Engineer: The target is L-rhamnose mutarotase from Chloroflexota: MKRIGMTWRVDPAHWQAYKDIHLNPWPELLEAIRAVGIHNYSIFAFPDAPNGGRTRVFAYMEYEGDDILEAFAQLAQTEVKKKWDTEVTTWVLPEAFDGSGVQFLPLEQIFFCP

The starting antibody Fv, with its heavy (HC) and light (LC) chains each numbered sequentially, is: VH: EVQLVESGGGVVQPGRSLRLSCAASGFISEFYPLHWVRQAPGKGPEWVAVIRGASGKTHSADSVKGRFTISRDNSFNTLYLQMNSLGPEDTAVYYCARGIVNFFRPLDEGPIDFWGQGTLVTVSS VL: QSVLTQPPSVSGAPGQRVTISCTGSSSNIGDGSYVHWYQQLPGRAPKLLIFDDNKRASGVPDRFSGSKSGTSASLAITGLQTEDEAYYYCQSLDKSTKEWVFGGGTKVTVL

The predicted pose of the binder on its target:
Amino acid sequence: MKRIGMTWRVDPAHWQAYKDIHLNPWPELLEAIRAVGIHNYSIFAFPDAPNGGRTRVFAYMEYEGDDILEAFAQLAQTEVKKKWDTEVTTWVLPEAFDGSGVQFLPLEQIFFCP
Amino acid sequence: EVQLVESGGGVVQPGRSLRLSCAASGFISEFYPLHWVRQAPGKGPEWVAVIRGASGKTHSADSVKGRFTISRDNSFNTLYLQMNSLGPEDTAVYYCARGIVNFFRPLDEGPIDFWGQGTLVTVSS
Amino acid sequence: QSVLTQPPSVSGAPGQRVTISCTGSSSNIGDGSYVHWYQQLPGRAPKLLIFDDNKRASGVPDRFSGSKSGTSASLAITGLQTEDEAYYYCQSLDKSTKEWVFGGGTKVTVL
């Protein structure tokens, strides 16, 4: 079991739409995520601010396989994820070290209490 | 800050072997595919090999298959290229490079977003 | 022979527009594979410029743009400046060989 933390930024102009669609996710997307071996996938956001809310989220997920990159690749090939990416993923802001326009920054686990 | 630093280049005779190293820092390398890409003088880059994620699965170009082996150490911080049976066609600058994988693209279609400065390998008699 | 075909050179005066073609095949660009572009200054490593057909890497000026149609891609530089003089390479994935394939490069000369 791999434990994975990630973080990314969301365009403040789309924050409410981003939050709303994650609170009511497409059932097919949830099925696709589980099918690639990802479980306990949670996304957390910093509290809203007066200027249009928080622009950063933290994600936690667990993965049953050896290489999460394979899971991401398989998920990305599904039709539901492609549909998701044409709209929702466009609201994600780029990170400073990766000019891709959509970059999920992996985080180092420094503590674990089983 | 992301850094990729190659070493181990030099002049070797045809038929000999050479091992290149790449020190990777500033990122959690198990989450990124790592590549070797070479560039012969006056030519465009040529992809050589990739090692993927924590699984350590590898893939190499047909032009070097059976002769070159990509690997990495257990800390995931050093990438290697073992080059056997070198010929003049292998003369090039060899780059260590980082690829990107994310949620909305197939595993192998991402860009190479960071390149090291390269190390020169010259195969001559 | 490079798998992707680029003109060996293009030139323009400062302030002009230049374009660089990148022609692939049905097994790479024509199969919908993303095209990426790299800038290489003399004596330097390549640097990511445009990714996923038309998106600019961090810090890249908006005078650089990319497009893709059919089996071909194009990089455009508007408002050409002297610091744009470099080699430019396109890159994609060939799905028949599963190899990362590059163009032979285009030298941009600023007159």

Analyst: All structures and binding effects here are computational predictions rather than laboratory measurements.

Engineer: The first mutant combines HC R98S and LC S58G. HC R98 has no steady target contact, while LC S58 rests against target G99. Harmful or helpful?

Analyst: Harmful, the predictions suggest. LC G58 makes a backbone hydrogen bond with target G99, and HC S98 stays out of contact. The contacts don't explain the decline, so the starting design remains the baseline.

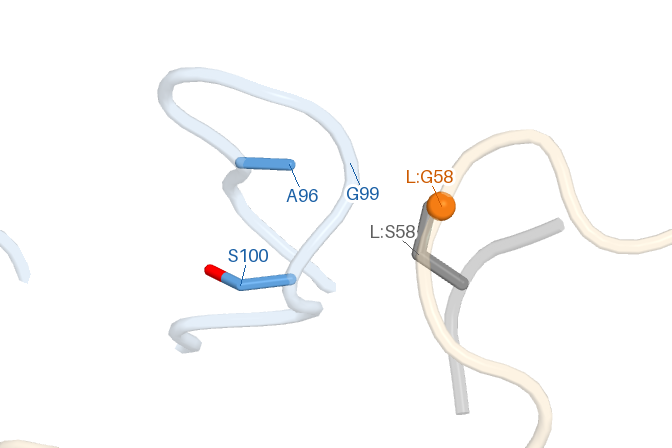
LC S58G near target A96, G99 and S100, with old side chains gray, new ones orange and target residues blue. These views use one predicted model apiece and draw its polar contacts as dashes; the discussion ignores those that don't recur across predictions.

Engineer: HC F104 packs against target D85 and T89, and HC L107 against target L69. Would HC F104Q with L107T bind weaker or stronger?

Analyst: Probably neither; predicted binding is roughly equal, so the baseline stays. The pose shifts, and HC Q104 hydrogen-bonds to target K81 and meets target F104. HC T107 loses contact, but HC F103 reaches target L69 and P106. Gains and losses may cancel.

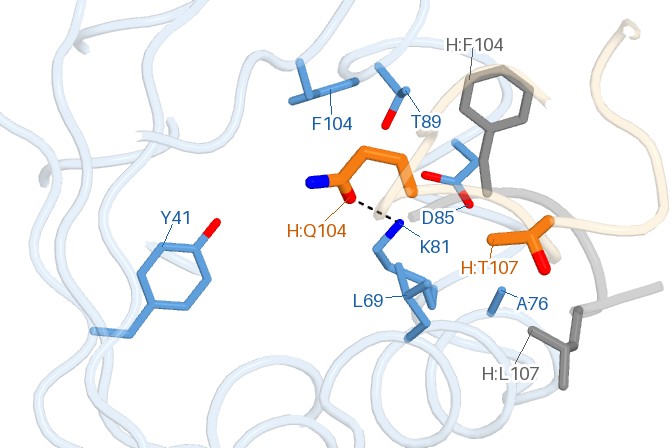
HC F104Q and L107T with target L69, K81, D85, T89 and F104.

Engineer: HC I28 touches target P106, L107 and E108, HC S55 hydrogen-bonds to target D67, and HC F103 contacts target F72 and F104. How do you rate HC I28T, S55D and F103H for affinity?

Analyst: Strongly negative, as modelled, with no reliable pose. Aspartate could repel target D67, and histidine may suit the aromatic patch poorly, but their effects can't be separated.

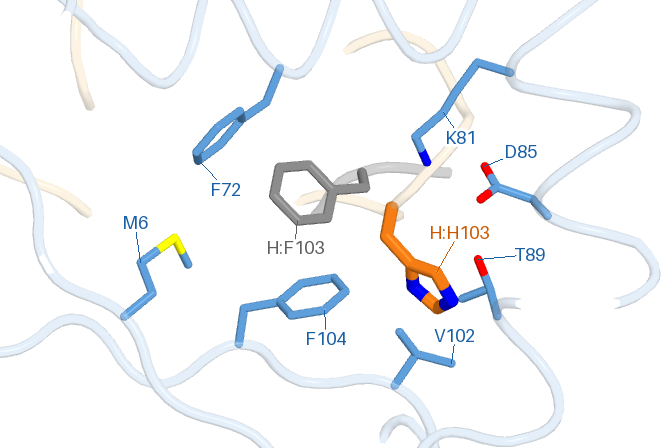
HC F103H, laid onto the earlier design's pose, near target M6, F72 and F104.

Engineer: Take HC I28W, S55R and P106Y. The first two positions have those same contacts, and HC P106 grazes target Q77. Do they hurt or help?

Analyst: They are predicted to hurt, and the pose is uncertain. Arginine might seem a match for target D67, but three larger side chains may be too much to accommodate.

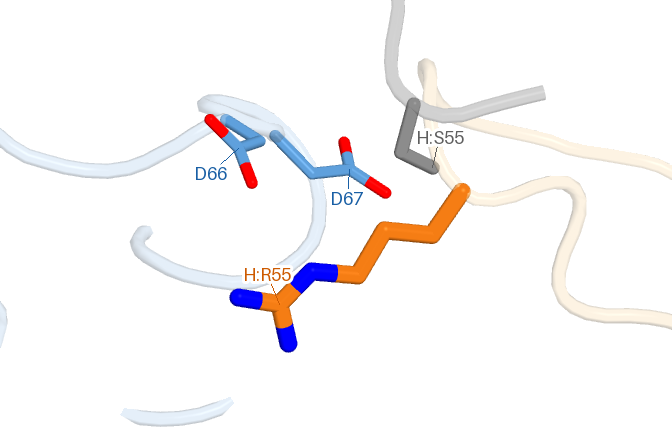
HC S55R beside target D66 and D67.

Engineer: What about HC G53F, F104L, R105G and D113S? HC G53 brushes target D67 and L69, HC F104 lies on target D85 and T89, HC R105 has no stable partner, and HC D113 sits near the like-charged target D98. Weaker or stronger?

Analyst: Weaker is the prediction, again without a dependable pose. Any relief of charge repulsion may be outweighed by crowding at HC 53 or a looser CDR-H3 loop.

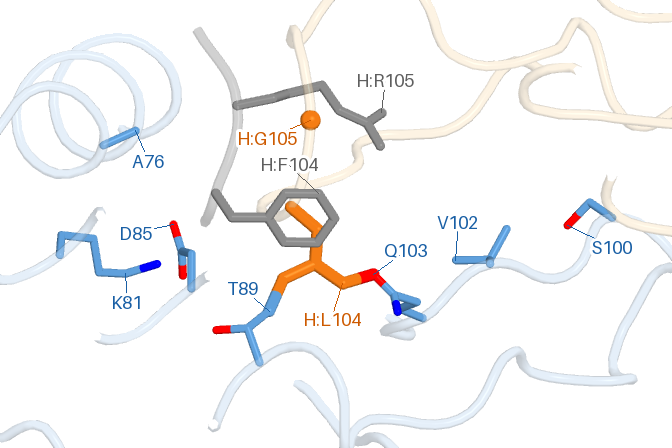
HC F104L and R105G near target K81, D85, T89 and Q103.

Engineer: Rate HC P33Y with L107T. HC P33 only skims target L69, while HC L107 packs against it.

Analyst: Positive for predicted affinity, and this becomes the baseline. Neither new residue holds a steady contact, but the pose moves. HC F103 gains target I68 and L69, and HC F104 trades target T89 for W8. The benefit may come from reseating these rings against hydrophobic residues.

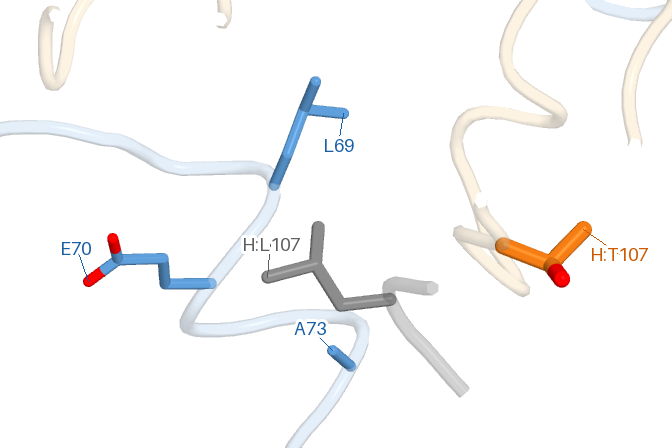
HC L107T near target L69, E70 and A73.

Engineer: Next come HC I28A, HC G99Q and LC L93Y. Only HC I28 has steady contacts, with target P106, L107 and E108. Harmful or helpful?

Analyst: Helpful, by prediction, and all three carry forward. None holds a steady contact, so the effect looks indirect. In a shifted pose, HC Y33 meets target L69, the HC A54 backbone hydrogen-bonds to target D67, and HC S55 bonds to target E70. These may outweigh HC F103 leaving target I68 and L69.

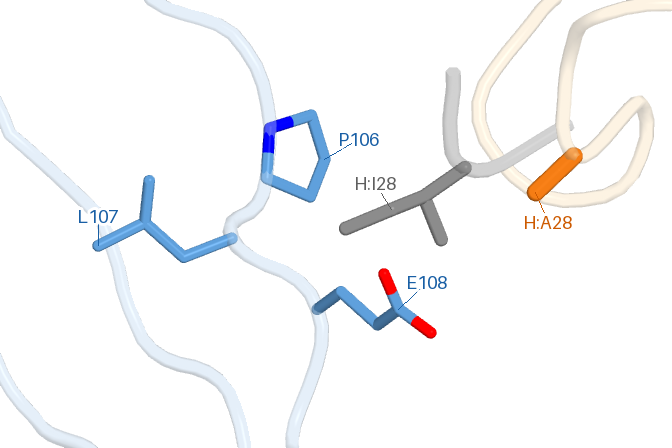
HC I28A beside target P106, L107 and E108.

Engineer: Now HC G53M, S55K, R105K and T107M. HC G53 grazes target D67 and L69, and HC S55 hydrogen-bonds to target D67 and E70. HC R105 bonds to target Q103, and HC T107 touches target F72 and A73. Weaker or stronger than the new baseline?

Analyst: Much weaker, in the predictions. HC K55 forms a salt bridge with target E70 and HC M107 adds target L69. However, HC 54 and 55 lose their hydrogen bonds to target D67, and HC K105 hardly reaches target Q103. The new contacts probably can't replace that close polar fit.

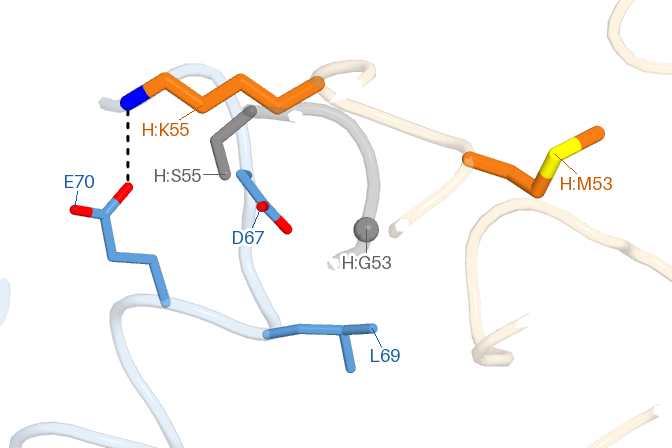
HC S55K and G53M with target D67, L69 and E70.

Engineer: How do HC V101P and LC W100Y rate? HC V101 rests on target L69, and LC W100 has no regular contact.

Analyst: Negative, as computed. HC P101 keeps target L69 and LC Y100 stays out of contact, but HC F103 loses target W8. Proline restricts the backbone, which may displace that ring in this version of the loop.

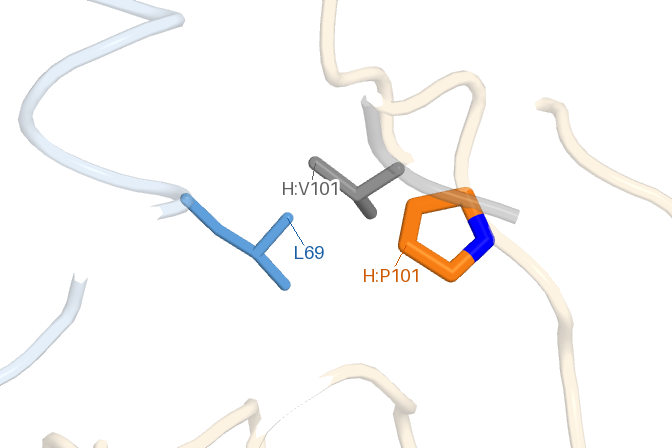
HC V101P against target L69.

Engineer: Consider HC V101A, F103L, F104L and R105K. HC V101 touches target L69, and HC R105 bonds to target Q103. HC F103 packs against target M6, W8 and F72, and HC F104 against target W8, T89, V92, Q103 and F104. Harmful or helpful?

Analyst: Very harmful, the predictions say. HC A101 keeps its contact and both leucines still find hydrophobic partners. Yet HC L103 loses target W8, HC L104 loses target T89 and Q103, and HC K105 gives up the hydrogen bond. Leucines may fill this surface less well than flat rings.

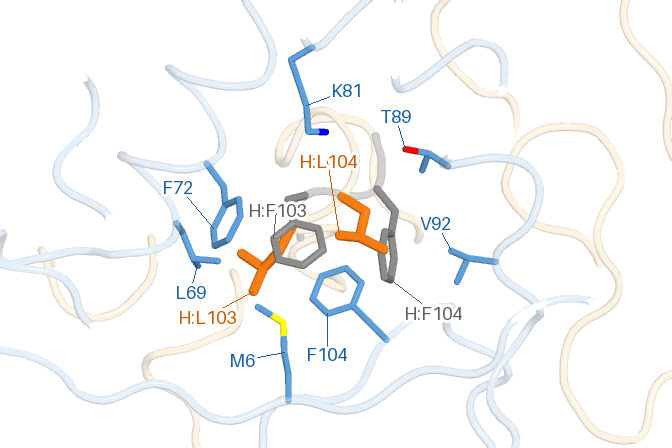
HC F103L and F104L among target M6, F72, T89, V92 and F104.

Engineer: HC N102 lies against target F104, HC T107 against target F72 and A73, and HC D113 against target S100, near D98. Would HC N102V, T107L and D113Q weaken or strengthen binding?

Analyst: They are expected to weaken it greatly. HC V102 moves to target V102, HC L107 swaps target F72 for L69, and HC Q113 keeps target S100. HC A54 also loses target D67, so the disruption seems to spread beyond CDR-H3.

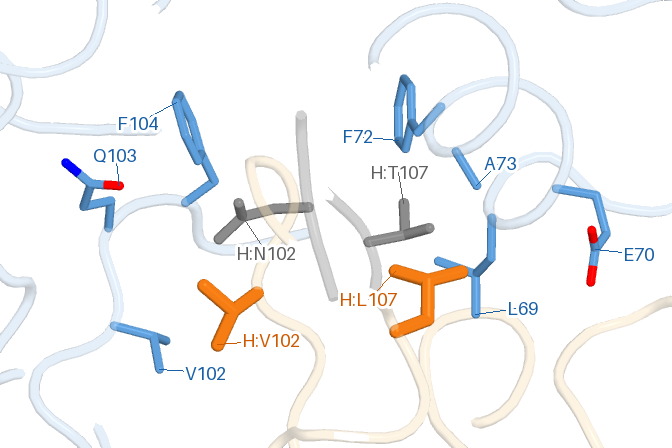
HC T107L and N102V with target L69, F72, A73, V102 and F104.

Engineer: Rate HC G53S, A54L, N102S and F104M. HC G53 brushes target D67, and HC A54 bonds to it through its backbone. HC N102 touches target F104, and HC F104 spans the patch around target W8 and V92.

Analyst: Strongly negative for computed affinity. HC S53 gains a hydrogen bond to target D67, but HC L54 loses its own, and HC S55 lets go of target E70. HC S102 and M104 retain most contacts. A distorted CDR-H2 turn is one possible cause.

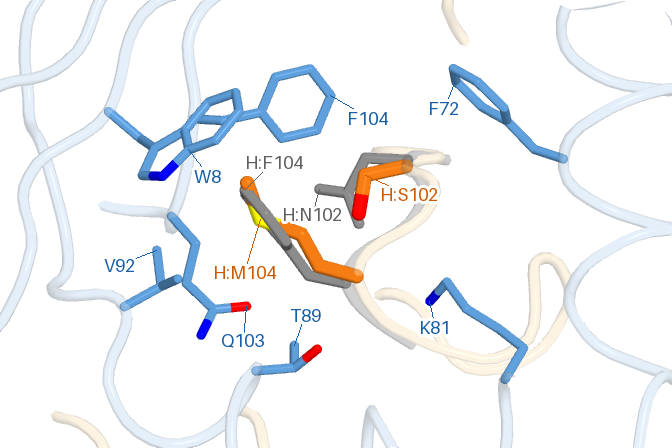
HC F104M and N102S near target W8, T89, V92 and F104.

Engineer: Are HC I100G and I112F harmful or helpful? HC I100 packs against target V102, while HC I112 has no lasting contact.

Analyst: Very harmful, as modelled. HC G100 scarcely reaches target V102, and HC F112 makes no steady contact. CDR-H2 loses hydrogen bonds to target D67 and E70. Glycine may leave CDR-H3 too flexible in this setting.

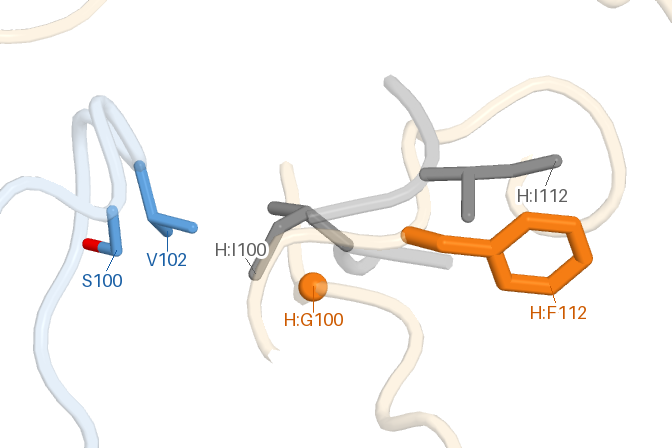
HC I100G and I112F with target S100 and V102.

Engineer: And HC G53P, A54K and N102L? The original residues respectively graze target D67 and L69, bond to target D67, and touch target F104. Weaker or stronger?

Analyst: Far weaker by prediction, and no trustworthy pose emerges. Proline may forbid a turn that glycine allows, though the other two mutations could matter as much.

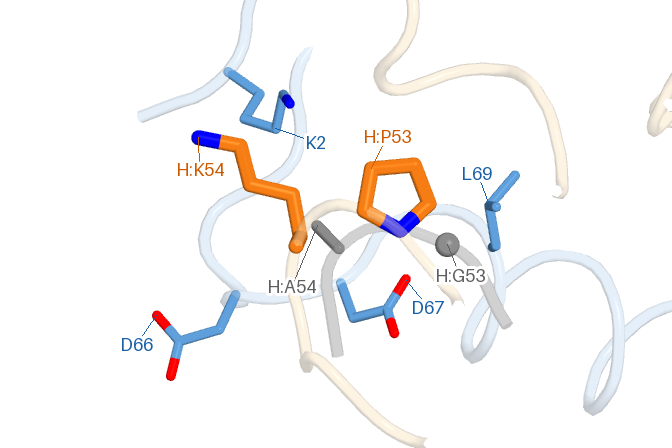
HC A54K and G53P near target D66, D67 and L69.

Engineer: Rate HC F31M, HC F104L and LC A57S. HC F31 contacts target I68 and P106, HC F104 covers the patch around target W8 and V92, and LC A57 has no steady partner.

Analyst: Negative, the modelling suggests. HC M31 keeps both contacts, and LC S57 just brushes target S100 and G101. HC L104 loses target W8 and V92, plausibly because it has less reach than phenylalanine.

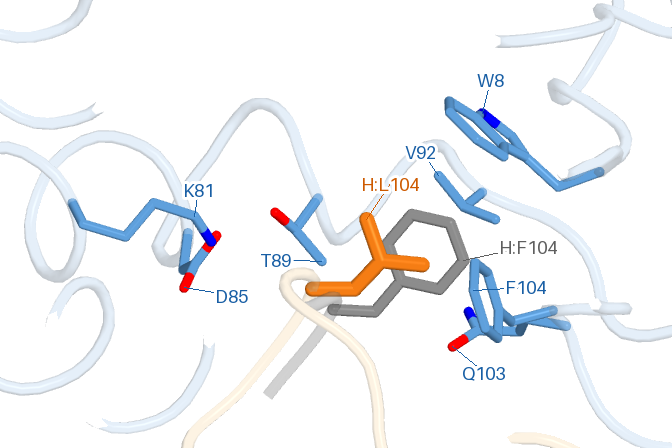
HC F104L among target W8, T89, V92, Q103 and F104.

Engineer: Suppose we combine HC I100G, V101P and I112F with LC W100Y. HC I100 touches target V102, HC V101 touches target L69, and the other two have no steady contacts. Harmful or helpful?

Analyst: Helpful, as predicted, so this becomes the baseline, even though each pair fared worse alone. HC P101 now packs against target M6, L69, F72 and P106, while the other three make no steady contact. HC N102 gains a hydrogen bond to target Q103, although CDR-H2 loses backbone bonds to target D67. Glycine may supply the freedom that the neighbouring proline needs to settle into the hydrophobic patch.

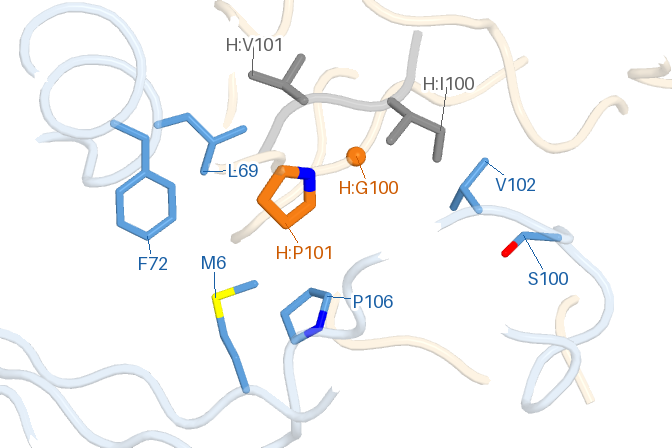
HC V101P and I100G with target M6, L69, F72, V102 and P106.

Engineer: Which design comes out best overall?

Analyst: That last mutant, with a confidently modelled interface and predicted binding far better than at the start. It carries HC I28A, P33Y, G99Q, I100G, V101P, L107T and I112F, plus LC L93Y and W100Y: VH: EVQLVESGGGVVQPGRSLRLSCAASGFASEFYYLHWVRQAPGKGPEWVAVIRGASGKTHSADSVKGRFTISRDNSFNTLYLQMNSLGPEDTAVYYCARQGPNFFRPTDEGPFDFWGQGTLVTVSS VL: QSVLTQPPSVSGAPGQRVTISCTGSSSNIGDGSYVHWYQQLPGRAPKLLIFDDNKRASGVPDRFSGSKSGTSASLAITGLQTEDEAYYYCQSYDKSTKEYVFGGGTKVTVL

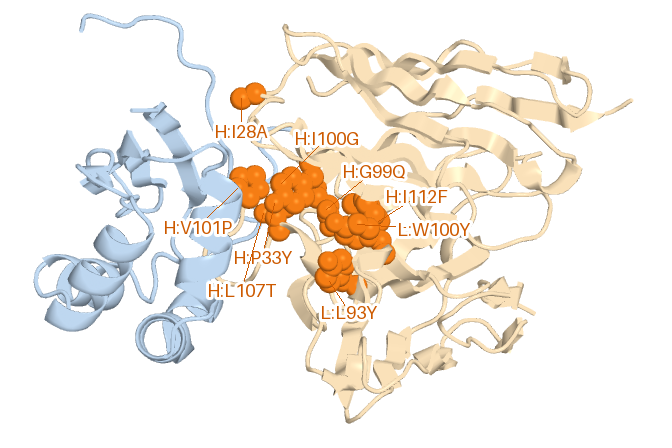
The final complex, with the target pale blue, the binder pale orange and side chains that differ from the start as orange spheres.

Engineer: So what does this target want from a binder?

Analyst: The predictions favor a hydrophobic CDR-H3 tip. HC P101, alongside G100, fits against target L69 and F72. HC F103 covers target M6, W8, M61, F72 and F104, while HC F104 lies along target V88, T89 and V92. The aromatic HC F31, Y32 and Y33 extend the packing across target I68, L69 and P106.

Polar partners belong around that core: HC N102 with target Q103, HC K57 and R98 in salt bridges with target E70 and D98, and LC K55 and S58 with target T89 and G101.

The predictions favor keeping HC 53 to 55 small, and avoiding leucine in place of either CDR-H3 phenylalanine or replacements for HC N102. These lessons come from combined mutations, so they remain inferences. Above all, they favor judging loop changes together, since the glycine and proline pay off here only in the combined mutant.